A binder for the sulfurtransferase TusA has to suit two kinds of chemistry at once. The site is largely helical, with leucines, a proline and a tyrosine that invite nonpolar packing, but among them lie lysines, an arginine and an aspartate, whose charges are costly to bury without a partner.

Target sequence: MTEIHIDKRVDATGLACPLPLLKAKQALNSLEVGQVLEVIATDAGSVRDFKAYADLSNHELISTTENNQTYIHLLRRG

Starting minibinder, 78 residues: GPSLREIVREEVRILLEEYGHLPSAGGSERVARDFLRNLREADESDLAAARVEHTVMLQAAVRTGQIRALRIILAELQ

Predicted structure:
Amino acid sequence: MTEIHIDKRVDATGLACPLPLLKAKQALNSLEVGQVLEVIATDAGSVRDFKAYADLSNHELISTTENNQTYIHLLRRG
Amino acid sequence: GPSLREIVREEVRILLEEYGHLPSAGGSERVARDFLRNLREADESDLAAARVEHTVMLQAAVRTGQIRALRIILAELQ
Repeated sequence: MTEIHIDKRVDATGLACPLPLLKAKQALNSLEVGQVLEVIATDAGSVRDFKAYADLSNHELISTTENNQTYIHLLRRG
Repeated sequence: GPSLREIVREEVRILLEEYGHLPSAGGSERVARDFLRNLREADESDLAAARVEHTVMLQAAVRTGQIRALRIILAELQ
């Protein structure tokens, strides 16, 4: 279950959409293909934004998990 | 064919025609700055992918009421 190595983390807590997505994009640019980004967000709209972003890009949305109004998105650089 | 800059400029113009009369949420300067940085750093070797990526970001900005950010972006792309 917890076997995914995270190569970079972005703290987007307290940021309203679309800022979590914009910061995730900048972070993904610094990663190599196959590396994993963790984005921590508190705006519920990030769930919709990251799903749409992954669906239309080469990146993979590995998971989105919610705990106490915090959303953790894992994306693999495509 | 058109450049990514030209495509995004036209898309922003169209969005402002439809939504530009609406009140704008705060925080627009940061949104505009981060969007423009992503656009400057975009890899145009796959123009179709780059277009979609920026459309997703613009749609997220509209959804969250970032109308002033669209005006700032358009002014910079003119």

The binder meets this surface with its second and third helices. All structures and binding outcomes here come from computational prediction, and none is measured. Each candidate is made from, and compared with, the best design so far, called the parent sequence.

## Candidate 1: positions 52 and 63

The swaps are V to A at position 52 and R to V at position 63, both in helix 3. Binder V52 rests against target L56, while binder R63 forms a salt bridge with target D49 and lies along the like-charged target R48.

Predicted binding is greatly reduced, and the starting design remains the parent sequence. No reliable bound arrangement emerges. Losing the salt bridge is a plausible cause, though either swap could contribute.

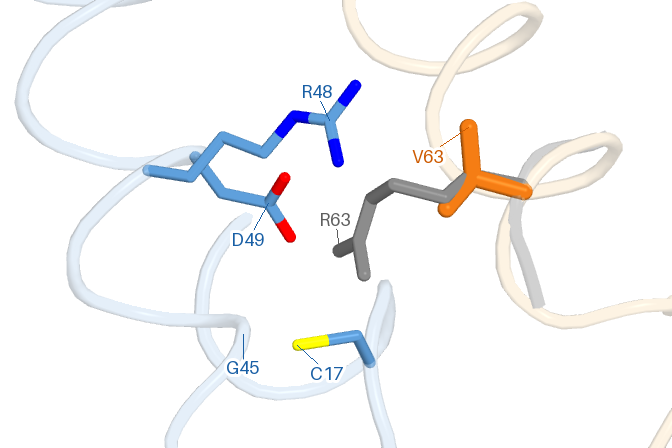
R to V at position 63, overlaid on the parent's pose, with the old side chain gray, the new one orange and target C17, G45, R48 and D49 blue. Throughout, dashed lines are the polar contacts of just the one model drawn; the discussion ignores those that don't recur across predictions.

## Candidate 2: positions 34 and 64

This candidate combines D to N at position 34 with T to H at position 64. Binder D34, in helix 2, touches target L22. Binder T64, in helix 3, sits against target C17 and hydrogen bonds to its backbone.

The modelled interface improves greatly, and both swaps enter the parent sequence. Binder N34 touches target L19 as well as L22. Binder H64 spans target C17, P18, G45 and D49, and hydrogen bonds to that aspartate. Meanwhile, binder F35 and A60 ease away from target L22 and P18, respectively. The gain may reflect histidine's longer reach, the removal of a charge beside leucines, or both.

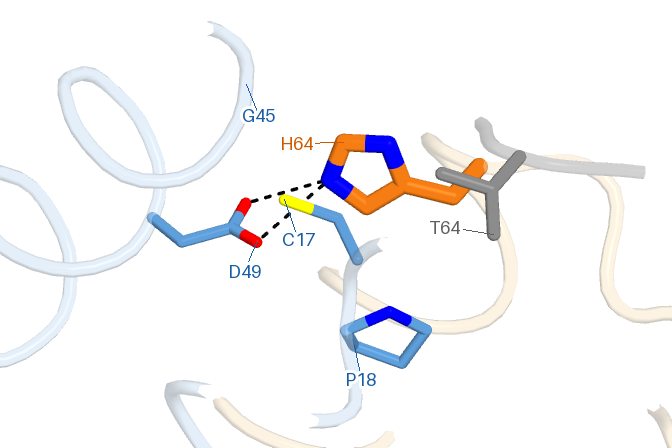
T to H at position 64, with target C17, P18, G45 and D49.

## Candidate 3: positions 59 and 63

Helix 3 receives Q to A at position 59 and R to Y at position 63. Binder Q59 only grazes target L56, whereas binder R63 pairs with target D49.

The result is a large predicted loss, so neither swap is kept. The binder cannot be placed with confidence. Tyrosine offers bulk and a hydroxyl but no positive charge, which may matter more than trimming the peripheral glutamine.

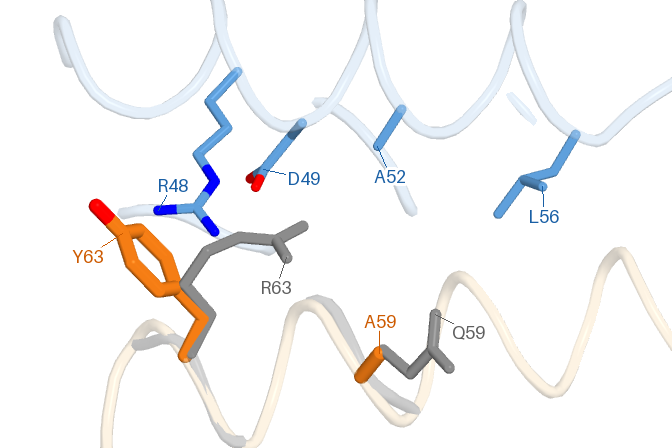
R to Y at position 63 and Q to A at position 59, overlaid on the parent's pose, with target R48, D49, A52 and L56.

## Candidate 4: positions 34 and 57

Here the swaps are N to L at position 34 and M to W at position 57. Binder N34 contacts target L19 and L22, and binder M57, in helix 3, lies against target L22 and K25.

The pair is computed to be unfavorable and is dropped. The new leucine touches target L22, K23 and Q26, and the tryptophan adds target L21 and Y53 to the methionine's contacts. However, binder E53 stops packing against target K25. The large ring may crowd its neighbors, or leucine may suit the polar surroundings poorly.

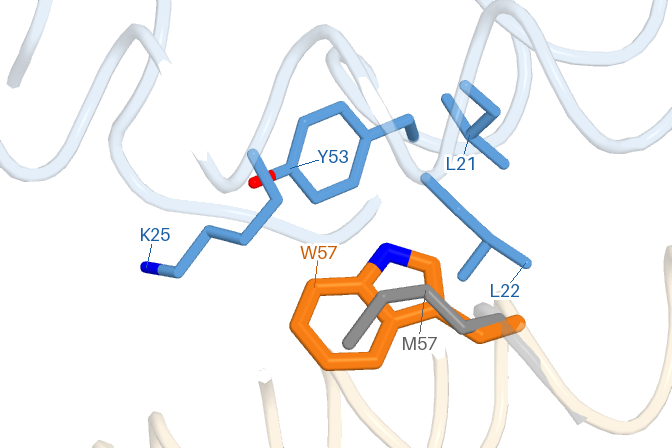
M to W at position 57, with target L21, L22, K25 and Y53.

## Candidate 5: position 63

A single swap, R to E at position 63, reverses the charge of the side chain that touches target R48 and D49.

The modelled interface deteriorates sharply, and the parent sequence stands. No dependable complex is predicted. Glutamate might seem a good partner for target R48, but the result suggests that complementing target D49 matters more.

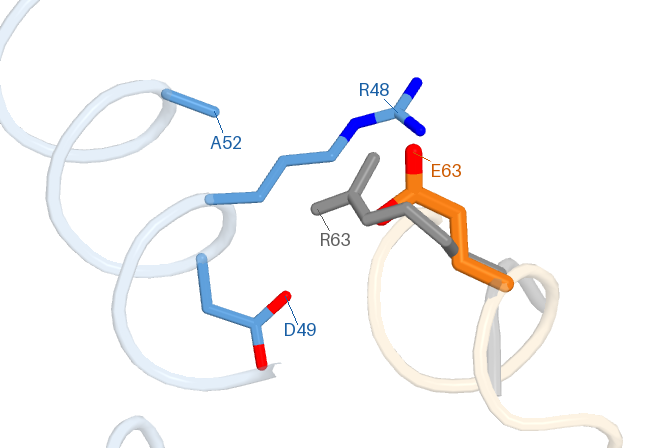
R to E at position 63, overlaid on the parent's pose, with target R48, D49 and A52.

## Candidate 6: positions 30 and 52

R to E at position 30 comes with V to A at position 52. Binder R30, in helix 2, touches target L19 and sits near the positive charge of target K23. Binder V52 leans on target L56.

Predicted binding is improved, and both swaps are carried forward. Binder E30 keeps the contact with target L19, binder A52 only brushes target L56, and binder N34 gains a backbone hydrogen bond with target Q26. Relief of repulsion near target K23 is a likely contributor, although the swaps are not separated. Alanine's acceptance here also points toward position 63 as the trouble in candidate 1.

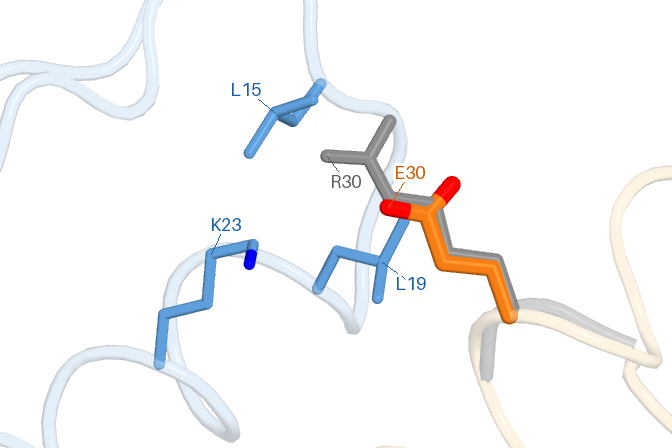
R to E at position 30, with target L15, L19 and K23.

## Candidate 7: positions 41 and 63

The swaps are E to G at position 41 and R to Q at position 63. Binder E41, in helix 2, scarcely reaches target N29, while binder R63 bridges to target D49.

Predicted binding falls steeply, and both are discarded. The binder's placement becomes uncertain. Glutamine can hydrogen bond but cannot form a salt bridge, and glycine may also loosen helix 2.

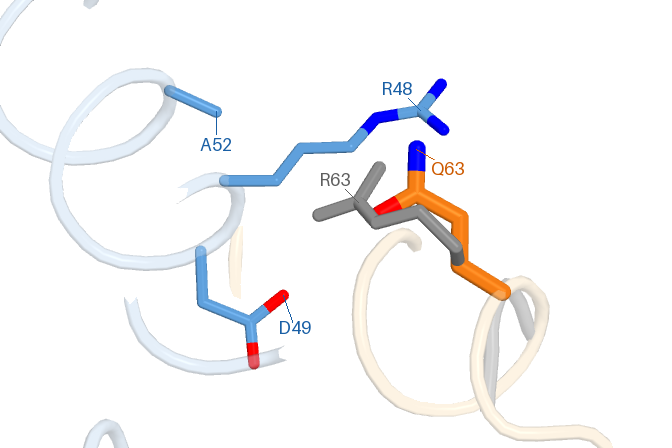
R to Q at position 63, overlaid on the parent's pose, with target R48, D49 and A52.

## Candidate 8: positions 57 and 63

M to W at position 57 is paired with R to H at position 63. The methionine contacts target L22 and K25, and the arginine contacts target R48 and D49.

This combination is computed to be strongly unfavorable and is set aside. It yields no trustworthy bound structure. Histidine is shorter than arginine and usually neutral, so it probably substitutes poorly, and tryptophan's bulk may add to the cost.

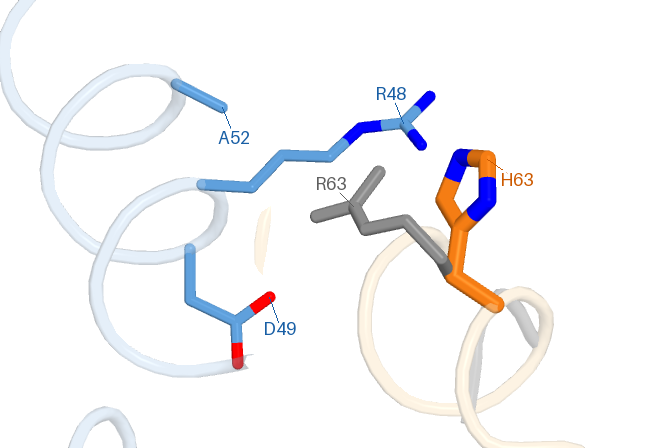
R to H at position 63, overlaid on the parent's pose, with target R48, D49 and A52.

## Candidate 9: position 56

The only swap is V to E at position 56, in helix 3. The valine nestles against target A52, Y53 and L56.

A large predicted loss follows, and valine stays. With no reliable complex to inspect, the likeliest explanation is that a carboxylate must shed water to enter this mostly nonpolar patch and finds no opposite charge there.

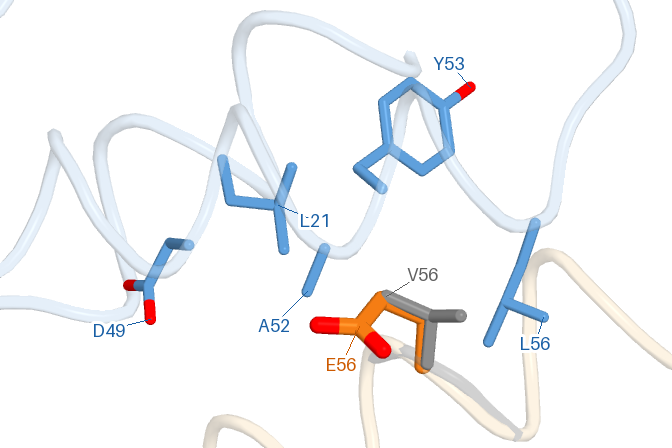
V to E at position 56, overlaid on the parent's pose, with target L21, D49, A52, Y53 and L56.

## Candidate 10: position 53

E to D at position 53 shortens a helix 3 side chain by one carbon. The glutamate packs against target K25 and Y53, forms a salt bridge with that lysine, and hydrogen bonds to target Y53 and H59.

Predicted binding is essentially unchanged, and the parent sequence keeps glutamate. Aspartate retains the packing and salt bridge with target K25 but gives up the other contacts. This suggests that the charge pair is the position's main contribution.

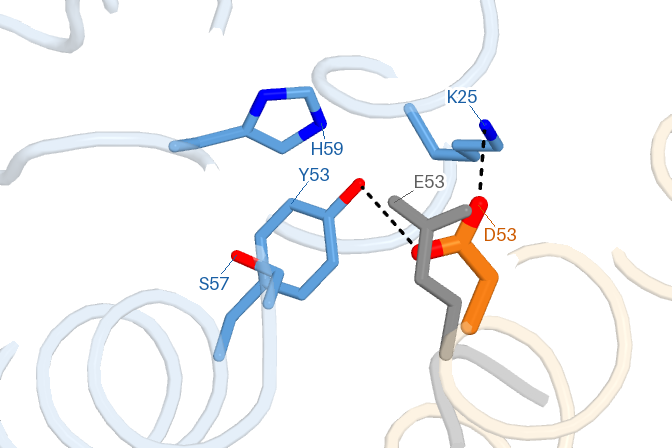
E to D at position 53, with target K25, Y53, S57 and H59.

## Candidate 11: positions 63 and 64

Neighbors change together, with R to E at position 63 and H to F at position 64. Both old residues engage target D49, the arginine by a salt bridge and the histidine by a hydrogen bond.

The modelled interface deteriorates severely, and neither swap is retained. No convincing placement is found. Presumably target D49 now faces a like charge and a ring that cannot donate a hydrogen bond.

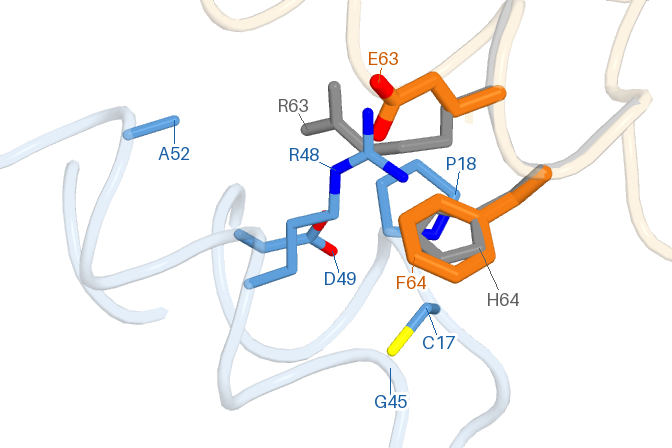
H to F at position 64 and R to E at position 63, overlaid on the parent's pose, with target C17, P18, G45, R48, D49 and A52.

## Candidate 12: positions 56 and 64

This candidate carries V to W at position 56 and H to T at position 64. The valine touches target A52, Y53 and L56, and the histidine touches target C17, P18, G45 and D49.

Predicted binding is much reduced, leaving the parent sequence as it is. The bound geometry is unresolved. Tryptophan may be too large for the valine's space, and returning to threonine probably forfeits the reach to target D49.

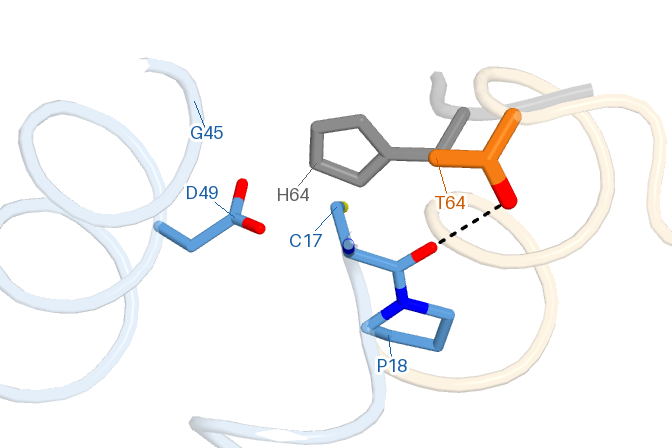
H to T at position 64, with target C17, P18, G45 and D49.

## Candidate 13: position 61

A to I at position 61 enlarges a helix 3 residue that makes only glancing contact with target P18.

The swap is computed to be favorable and joins the parent sequence. Isoleucine also just skims target P18, so the contacts do not explain the gain. Better packing within the binder is one possibility.

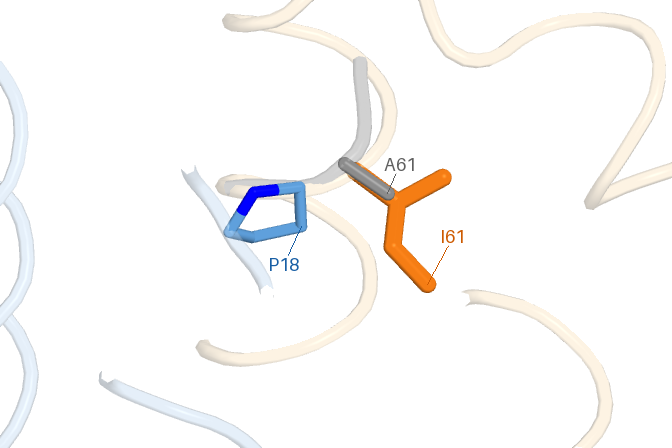
A to I at position 61, with target P18.

## Candidate 14: position 64

H to I at position 64 replaces the ring that covers target C17, P18 and G45 and hydrogen bonds to target D49.

The predicted loss is large, and histidine stays. No bound arrangement is reliable. Isoleucine's side chain can make neither histidine's hydrogen bond nor the one threonine makes in the starting design, which suggests that nonpolar bulk alone is insufficient here.

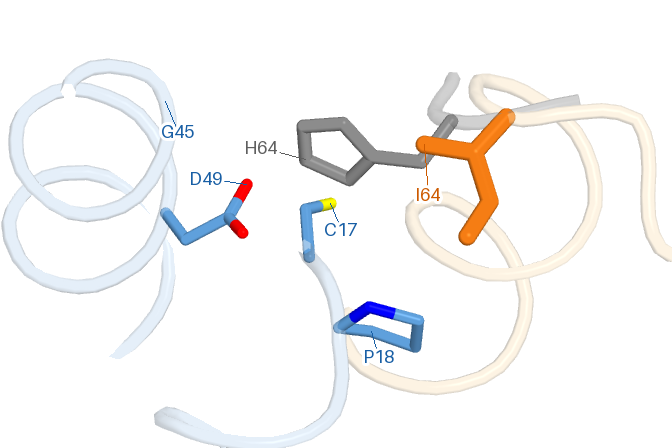
H to I at position 64, with target C17, P18, G45 and D49.

## Candidate 15: positions 31 and 53

The swaps are V to W at position 31 and E to T at position 53. Binder V31, in helix 2, rests on target P18 and L19, and binder E53 engages target K25, Y53 and H59.

Together they are computed to be highly unfavorable and are dropped. The binder has no well-defined position on the target. Threonine lacks the charge that aspartate preserves in candidate 10, and tryptophan may overfill its space, so either could be responsible.

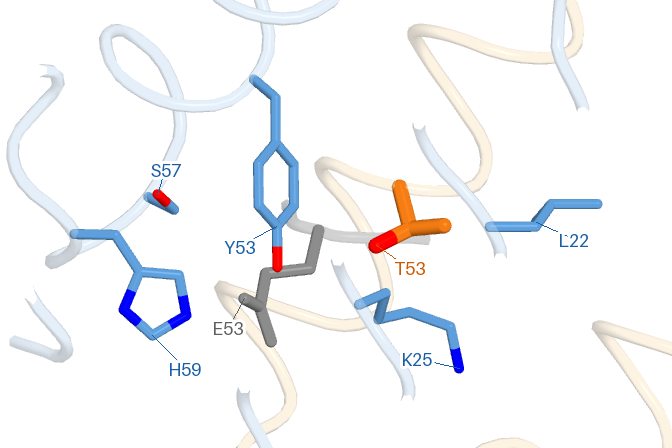
E to T at position 53, with target L22, K25, Y53, S57 and H59.

## Candidate 16: positions 35 and 60

F to Y at position 35, in helix 2, accompanies A to F at position 60, in helix 3. Binder F35 lightly touches target L22, and binder A60 is just within reach of target P18, L21 and D49.

The modelled interface deteriorates greatly, and neither swap is kept. Binder Y35 packs against target L22, and binder F60 against target L21, D49, A52 and Y53. Binder M57 gains contact with target Y53, while binder V56 loses target A52. Despite the added packing, the ring at position 60 may disturb the helix's seating or shield target D49 from water, though the tyrosine could also contribute.

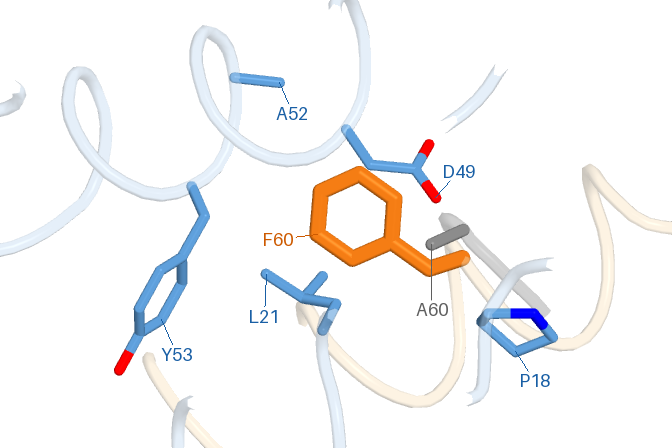
A to F at position 60, with target P18, L21, D49, A52 and Y53.

## Candidate 17: positions 60 and 64

Here A to D at position 60 joins H to N at position 64. The alanine grazes target P18, L21 and D49, and the histidine hydrogen bonds to that same aspartate.

Predicted binding drops sharply, so the parent sequence holds. The complex cannot be modelled with confidence. The new aspartate may repel target D49, and asparagine may cover less surface than histidine.

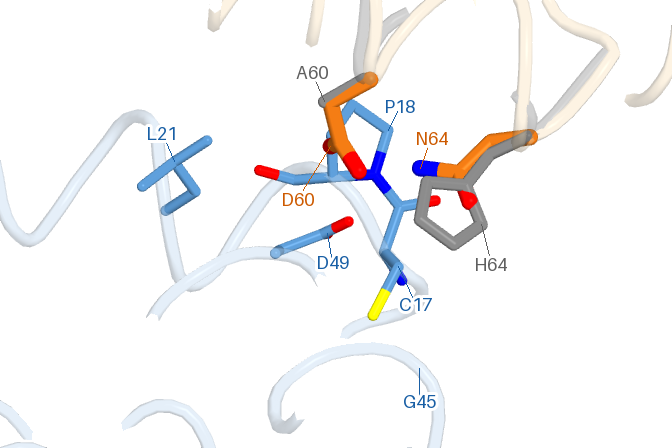
H to N at position 64 and A to D at position 60, overlaid on the parent's pose, with target C17, P18, L21, G45 and D49.

## Candidate 18: positions 53 and 64

The swaps are E to I at position 53 and H to S at position 64. The glutamate makes polar contacts with target K25, Y53 and H59, and the histidine spans target C17, P18, G45 and D49.

The outcome is a large predicted loss, and both are discarded. Isoleucine lies against target K25, Y53 and L56, while serine hydrogen bonds to the backbone of target C17. Elsewhere, binder E30 gains a salt bridge with target K23, and binder N38 and A52 pack against target L22 and L56, respectively. Binder V56, however, loses its packing with target Y53 and L56. The new contacts apparently cannot repay this and the missing polar bonds to target K25 and D49.

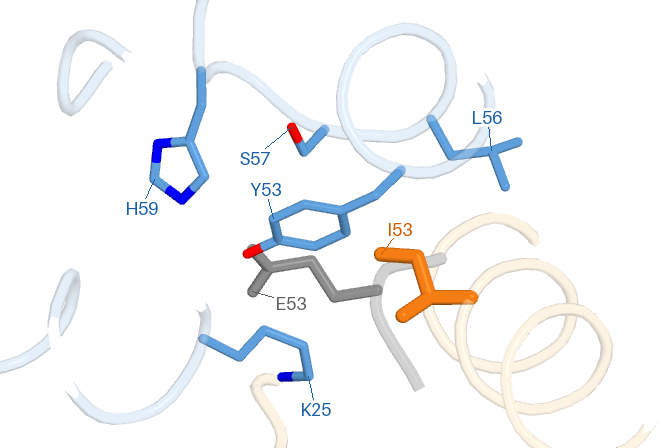
E to I at position 53, with target K25, Y53, L56, S57 and H59.

## Candidate 19: positions 30 and 63

E to G at position 30 is combined with R to L at position 63. The glutamate touches target L19, and the arginine lies along target R48 while pairing with target D49.

The pair is computed to be strongly unfavorable and is not adopted. No dependable placement results. Leucine cannot replace the salt bridge, a likely cost, and glycine may weaken both packing and the helix.

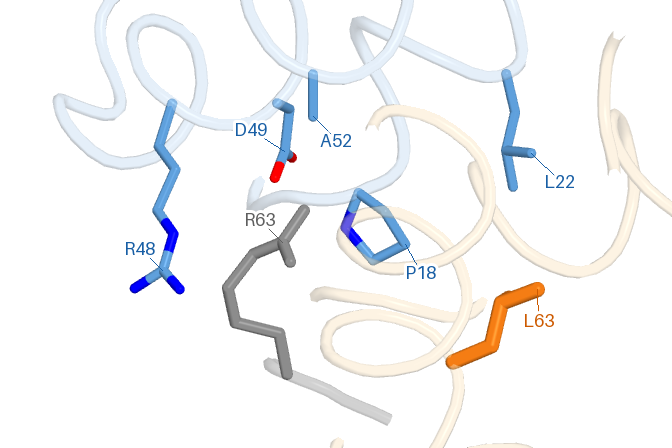
R to L at position 63, overlaid on the parent's pose, with target P18, L22, R48, D49 and A52.

## What the predictions favor

The best design is candidate 13, with a confidently modelled interface and predicted binding greatly improved over the start. It carries R to E at position 30, D to N at position 34, V to A at position 52, A to I at position 61 and T to H at position 64.

Final sequence: GPSLREIVREEVRILLEEYGHLPSAGGSEEVARNFLRNLREADESDLAAARAEHTVMLQAIVRHGQIRALRIILAELQ

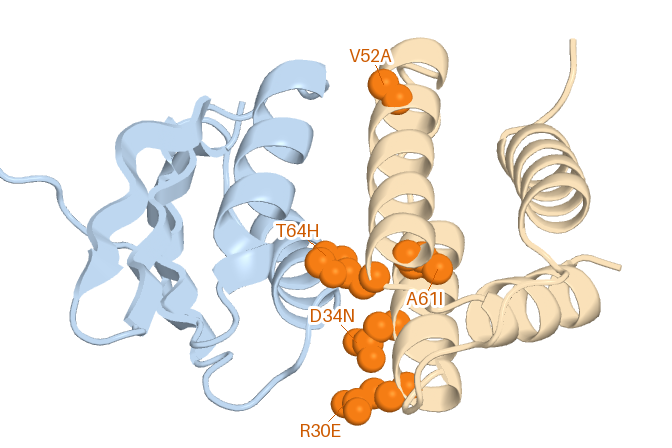
The whole final complex, with the target pale blue, the binder pale orange and the side chains that differ from the start as orange spheres.

The predictions favor a binder that meets target D49 with arginine at position 63 and histidine at position 64. Every candidate that replaces either shows a large predicted loss, including a single swap at each. They also favor a compact nonpolar residue, valine, at binder position 56 against target A52, Y53 and L56, and an acid at binder position 53 facing target K25, where glutamate and aspartate serve about equally.

Around the target's P18, L19 and L22, the favored binder uses V31 and M57 for packing, a neutral N34, and E30 in place of a positive charge near target K23, although these preferences rest on paired swaps. Isoleucine is favored over alanine at binder position 61, for reasons the contacts leave open.

The predictions argue against acids at binder positions 56 and 63 and, less directly, against large aromatic rings at positions 31, 56, 57 and 60. On this surface, matched charges and hydrogen bonds around modestly sized nonpolar side chains are expected to serve better than extra bulk.